# Trying replacements in a minibinder against a DUF120 protein

The target is a DUF120 domain-containing protein from Hyellaceae.

Target sequence: MKKLSSYYIQKTGMVFFPGTLNVHLIEHKYYFPQDCIRLEKEEYEGKVSVSMIPCKICGKEAYILRTDSDTGKHGYSPEQILEIATNVKLRDEFELKDGDIIEVEVNAGQIIPV

Starting binder sequence: MSKLKNVKGIGSKAIYISPSGEEIVKVLNEVSRAGQTLLKVEAEDKRIYYLLGIKKDDELDVLRKTDENSPKIYAYIDEN

Structure prediction before any mutation:
């Protein structure tokens, strides 16, 4: 049985640190483009398919991930939340704390004001 | 070196001062977290942009300016 990390490496070329940084968009919603990177549940014998798109955060290359079953968090739609994965633990690498305002750069998909 | 003066709440007019000059902006939204403040503002010619900085009294010491159509967007880290 292949490890999930090998599927993410195949799709992105990156070895993800186990764990994402979750952030809440302040003034926007984000919608993935139709031609984003996909890991389908059938590929890894999993329960949910995942969309991925490259981004930058703190100057570092990363990926925004969103599952097809994502329903968001209390008070927020799934388009207002970004789950960000990269090859380091972002909180430790950049000394990030809960509530910090950060900048995310994404060049594909739609960024829609709320 | 950039600063926003007369930041008196949503709907108020403030003065954005930068090396290229000054302009009057209307504050459309204000969010403060972890010692930083993000303002959404509208210039007189209807341009919208975002100012991230540190607010003290009625002034914002601007750390970053981001245009509305920028691929750079602001978020806060989950508090859970």

All structures and outcomes here are computed predictions of interface quality, untested by experiment.

## Pro71Leu

Replacing the binder's loop residue Pro71 with leucine scored below the starting design, which was kept. Both residues made a backbone hydrogen bond with target Val106 and touched Asn107, but leucine traded contact with Glu105 for packing on Val106. Proline's ring restricts the backbone and may have helped hold this loop in place.

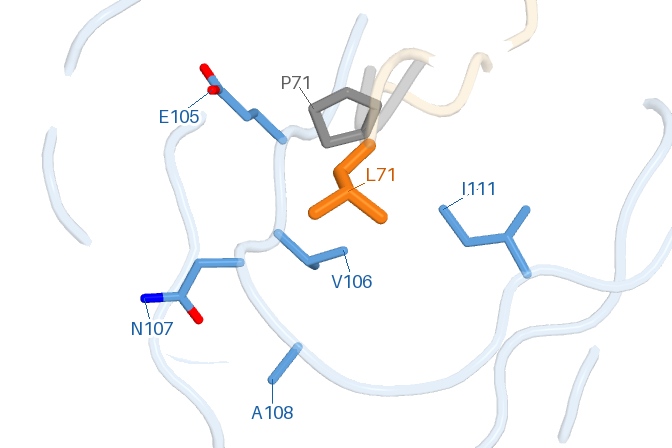
Pro71Leu near target Glu105, Val106 and Asn107, with the old side chain gray, the new one orange and target residues blue. Dashes in these pictures mark polar contacts in a single prediction; the text follows the consensus of the predictions, so the two can differ.

## Asp78Glu

This variant scored above the starting design and became the best design so far. In a loop near the binder's end, glutamate preserved aspartate's backbone bonds to target Asn22 and Arg91 and its salt bridge with Lys73. It also packed against Lys73 and hydrogen-bonded to His24, while binder Asn80 gained a backbone bond to target Asp98. Greater reach with the same charge probably explained the gain.

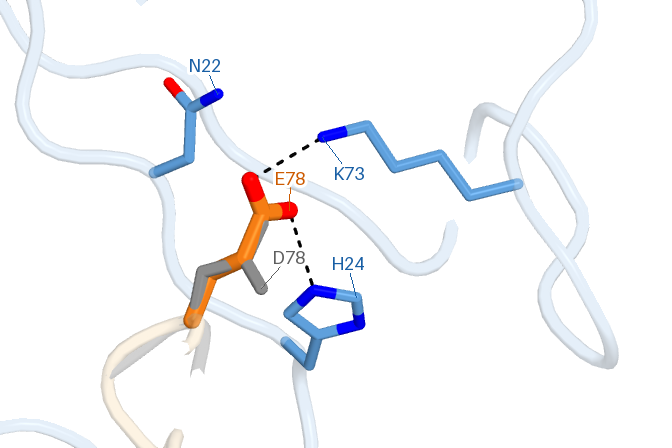
Asp78Glu with target Asn22, His24 and Lys73.

## Gly35Asn

Gly35Asn was predicted to be harmless but no improvement, so it was not adopted. Neither residue at this binder loop position made lasting contact with the target, which likely left the replacement little to affect.

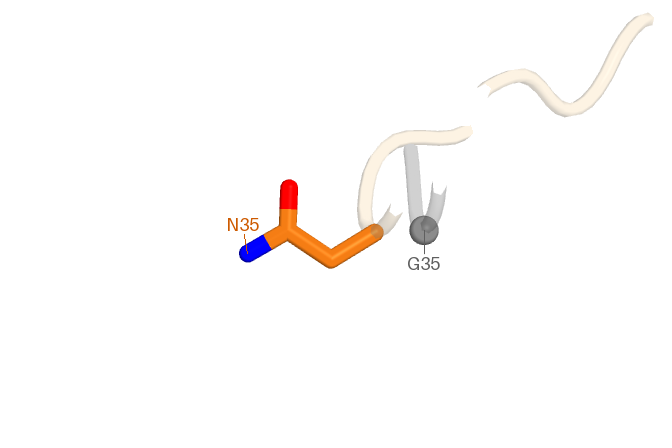
Gly35Asn, with no target residue near enough to be drawn.

## Ile73Phe

Phenylalanine at binder position 73 scored below the best design so far. Isoleucine, in the binder's last strand, lay against target Leu25, His28, Val104 and Ile111. The ring lost His28 but reached Leu82 and Val106, and the backbone bond with Val104 survived. Touching more hydrophobic residues was not enough, perhaps because shape mattered more than size.

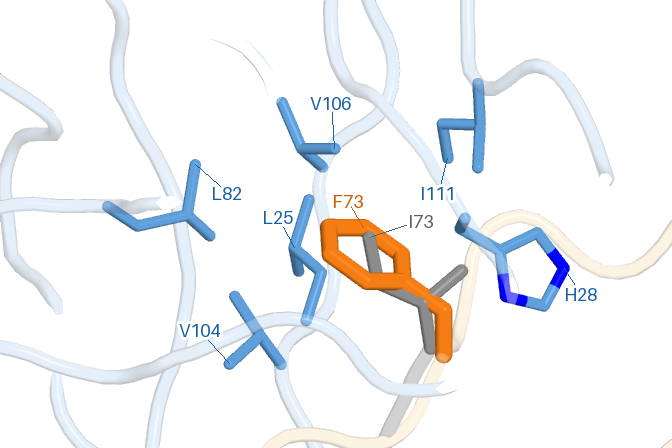
Ile73Phe among target Leu25, His28, Leu82, Val104, Val106 and Ile111.

## Ile73Leu

The subtler Ile73Leu was also predicted to be harmful. Leucine retained target Leu25, His28 and Ile111 and the backbone bond with Val104, but no longer packed against that valine. Isoleucine branches closer to the backbone, a feature that favors strands and may have suited this site.

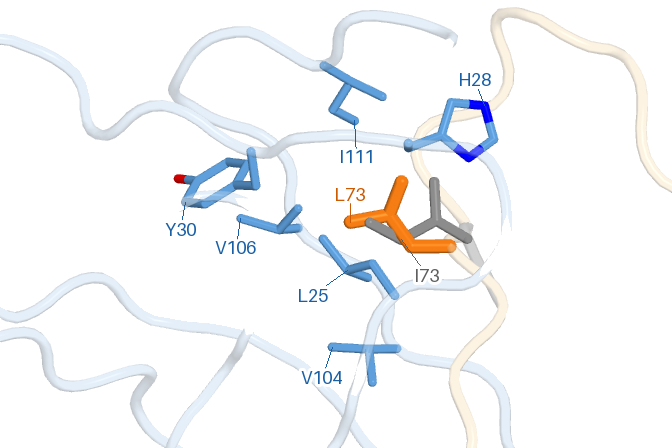
Ile73Leu beside target Leu25, His28, Val104 and Ile111.

## Asn80Arg

Asn80Arg, at the binder's last residue, scored level with the best design so far and was not kept. Arginine preserved the backbone bond to target Asp98 and added a salt bridge with it, but also lay against the positively charged Arg91. Attraction and repulsion may have cancelled.

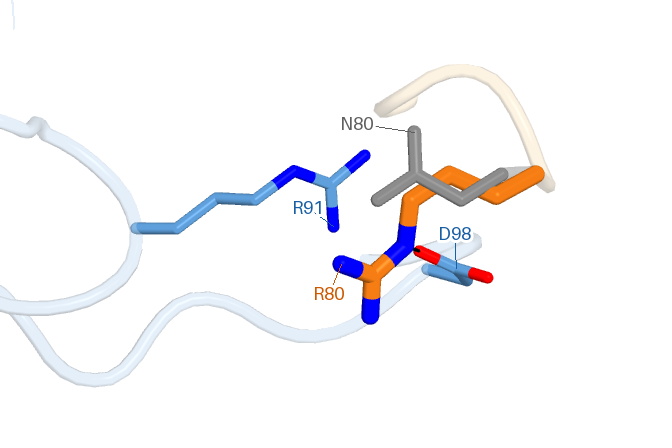
Asn80Arg with target Arg91 and Asp98.

## Tyr50Lys

With Tyr50Lys, the design scored below the best so far. From the binder's fifth strand, tyrosine had rested on target Glu27 and His28 and hydrogen-bonded to the histidine. Lysine only grazed His28, and binder Ile73 lost contact with it. A new bond from binder Thr66 to target Glu103 apparently could not make up for the missing ring.

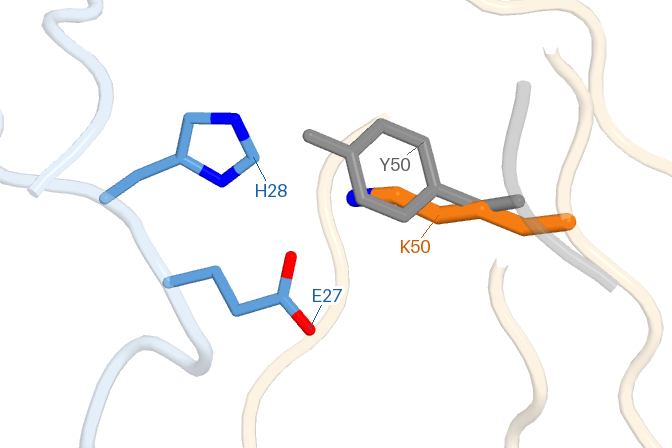
Tyr50Lys near target Glu27 and His28.

## Ile77Glu

Ile77Glu was predicted to be very harmful. At the end of the binder's last strand, isoleucine had nestled against target Leu21, Leu96, Asp98, Asp100 and Ile102. Glutamate kept Leu21 and formed a salt bridge with Arg91, but lost the other packing and a backbone bond with Gly99. It also brought negative charge close to Asp98. This site seemed to need a hydrophobic side chain.

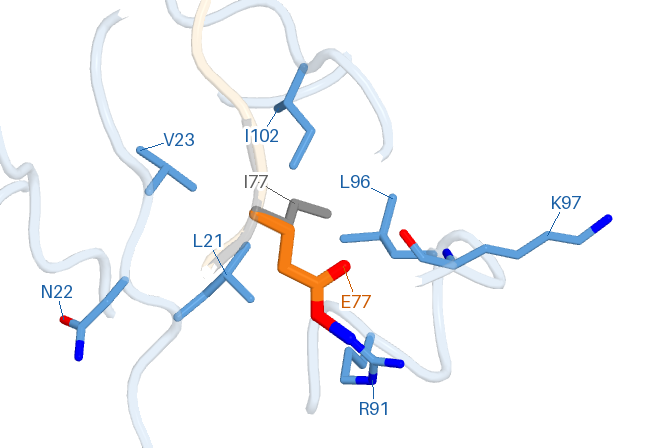
Ile77Glu among target Leu21, Arg91, Leu96 and Ile102.

## Lys72Met

Methionine in place of Lys72, in the binder's last strand, scored below the best design so far. Lysine had lain along target Glu103 and Glu105, whereas methionine touched only Glu105, and other contacts shifted. Even without a salt bridge, positive charge probably suited these acidic neighbors.

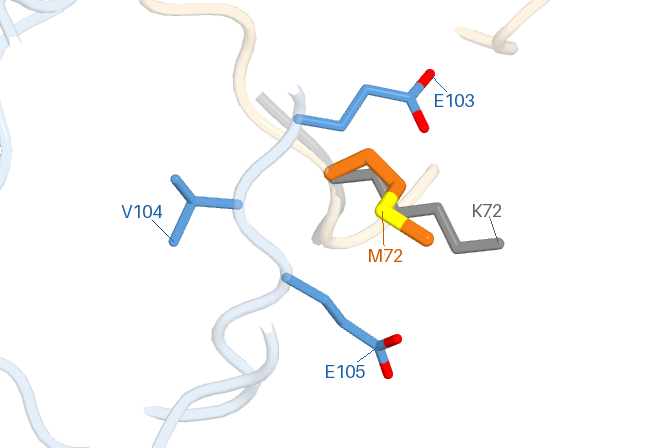
Lys72Met with target Glu103, Val104 and Glu105.

## Arg33Glu

The charge reversal Arg33Glu, in the binder's third strand, scored far below the best design so far. Both side chains touched target Ile101. Elsewhere, binder Tyr50 lost contact with target Glu27 while binder Lys40 gained a salt bridge to it. These changes hardly explained so large a drop, but repulsion from the target's acidic stretch around Asp100 may have contributed.

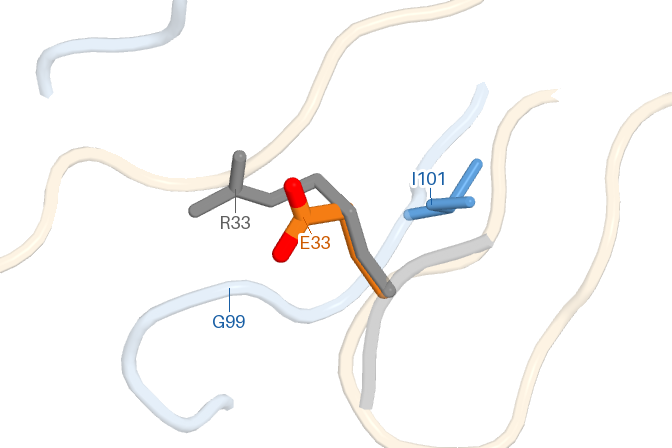
Arg33Glu near target Gly99 and Ile101.

## Tyr76Leu

Tyr76Leu was predicted to be helpful and joined Glu78 in the best design so far. In the binder's last strand, tyrosine had packed on target His24 and hydrogen-bonded to the target's own Tyr76. Leucine gave up those contacts, kept the backbone bond with His24 and settled against Ile26 and Ile101, probably a better hydrophobic fit. Binder Arg33, Lys40 and Glu78 also gained contacts with target Gly99, Glu27 and Asn22, respectively.

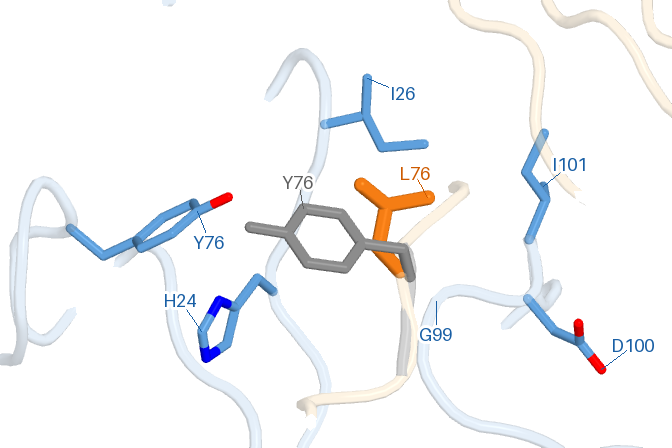
Binder Tyr76Leu with target His24, Ile26, Tyr76 and Ile101.

## Tyr74Phe

Tyr74Phe, which removed just a hydroxyl from the binder's last strand, scored far below the new best design. The ring still lay on target Ile101 and Glu103, but the backbone bond with Ile26 disappeared, as did the contacts just gained by binder Arg33 and Lys40. The hydroxyl had bonded to Glu103 in the starting design and may have helped position the strand.

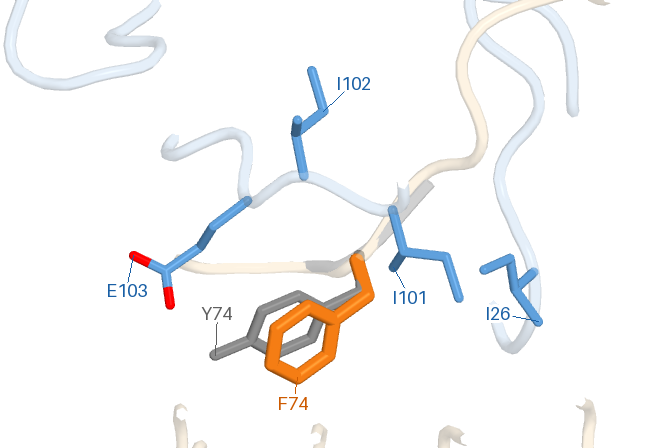
Tyr74Phe beside target Ile26, Ile101 and Glu103.

## Leu52Ala

Leu52Ala was predicted to be very harmful, and the complex could not be modelled with confidence. Leucine, in the binder's fifth strand, had only brushed target Ile101, too little to explain the result. It may instead have supported the binder's own fold.

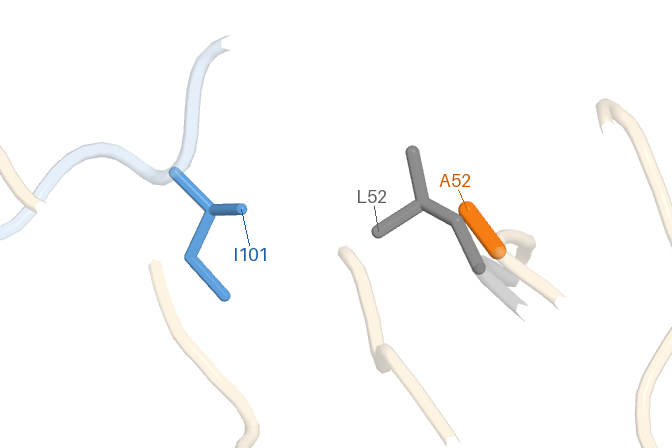
Leu52Ala near target Ile101.

## Arg33Ala

Trimming binder Arg33 to alanine scored below the best design so far. Alanine still touched target Ile101 but no longer reached Gly99. Together with the glutamate variant, this suggested that a long, positive side chain suited this acidic part of the target.

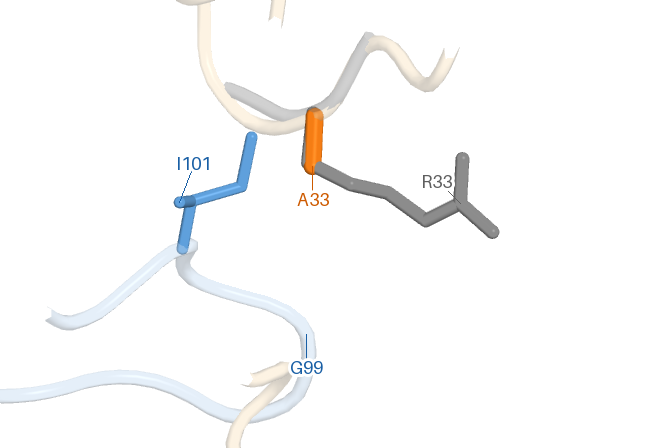
Arg33Ala with target Gly99 and Ile101.

## Leu76Met

The Leu76Met variant scored far below the best design so far. Methionine kept the backbone bond with target His24 and the packing on Ile26 but lost Ile101, and binder Arg33 lost contact with target Gly99. Branched leucine seemed to span the target's isoleucines better than flexible methionine or the original tyrosine.

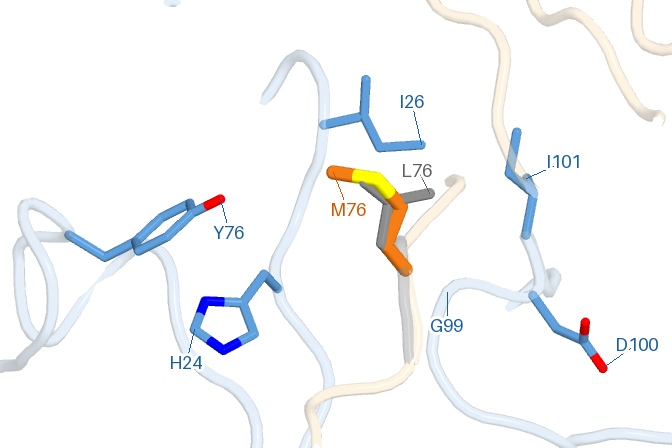
Leu76Met near target His24, Ile26 and Ile101.

## Pro71Asn

Asparagine at binder position 71 was predicted to be very harmful. It kept the backbone bond with target Val106 and hydrogen-bonded to Asn107, but lost proline's packing on Glu105 and Asn107. As with leucine, giving up the rigid ring and the Glu105 contact probably outweighed the new interaction.

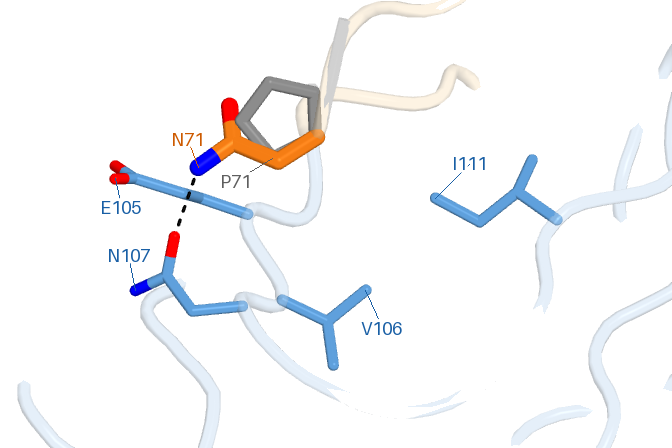
Pro71Asn with target Glu105, Val106 and Asn107.

## Ala34Asn

Ala34Asn scored above the best design so far and was carried forward. Alanine, in a binder loop, had scarcely reached target Asp100. Asparagine hydrogen-bonded to that residue and to the backbone of Asp98, while binder Ile77 gained contact with target Leu21. The neutral amide likely suited this acidic turn because it could donate hydrogen bonds without adding negative charge.

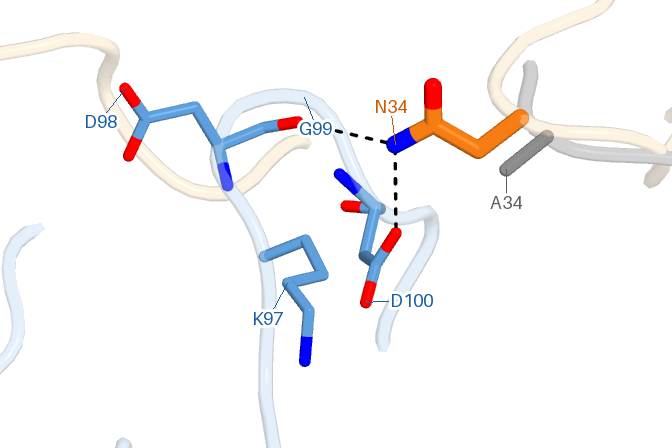
Ala34Asn beside target Asp98, Gly99 and Asp100.

## Ile73Met

Ile73Met was predicted to be harmful and was discarded. Methionine retained target Leu25, Ile111 and the backbone bond with Val104, but exchanged His28 for Tyr30 and Val106. Like phenylalanine and leucine, it lacked isoleucine's branch near the backbone, a plausible common reason for their results.

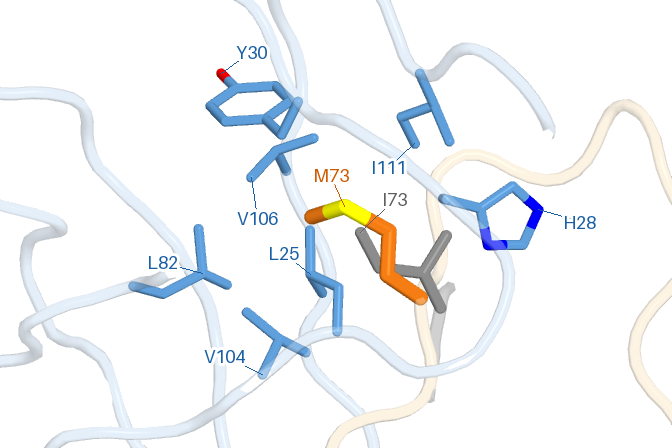
Ile73Met among target Leu25, His28, Tyr30, Val106 and Ile111.

## The final design

The best design overall combined Ala34Asn, Tyr76Leu and Asp78Glu. It scored far above the starting design, and its interface was predicted with confidence.

Final binder sequence: MSKLKNVKGIGSKAIYISPSGEEIVKVLNEVSRNGQTLLKVEAEDKRIYYLLGIKKDDELDVLRKTDENSPKIYALIEEN

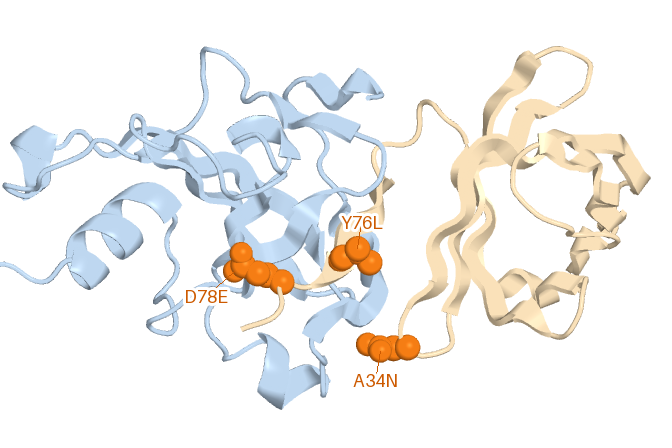
The final complex, with the target pale blue, the binder pale orange and the side chains that differ from the start as orange spheres.

## What this target wants from a binder

The predictions favored an interface built on binder residues 71 to 78, whose backbone paired with target Asn22 to Ile26 on one side and Gly99 to Val106 on the other. Along this stretch they favored rigid proline at 71, positive lysine at 72, isoleucine at 73, and tyrosine with its hydroxyl at 74. Leucine at 76 spanned target Ile26 and Ile101, hydrophobic isoleucine at 77 sat against Leu21, Leu96 and Ile102, and glutamate at 78 reached His24 and Lys73.

Around that core, the predictions favored binder Arg33 and the hydrogen-bond donor Asn34 near the target's acidic turn, Tyr50 against target His28, and Leu52, possibly for structural support. The replacements tried at binder positions 35 and 80 made little difference.

The models argued against negative charge at binder positions 33 and 77, against shrinking Leu52, and against treating similar side chains as interchangeable at 73, 74 and 76. New contacts tended to pay off when they matched the local chemistry and left the backbone pairing and hydrophobic packing intact.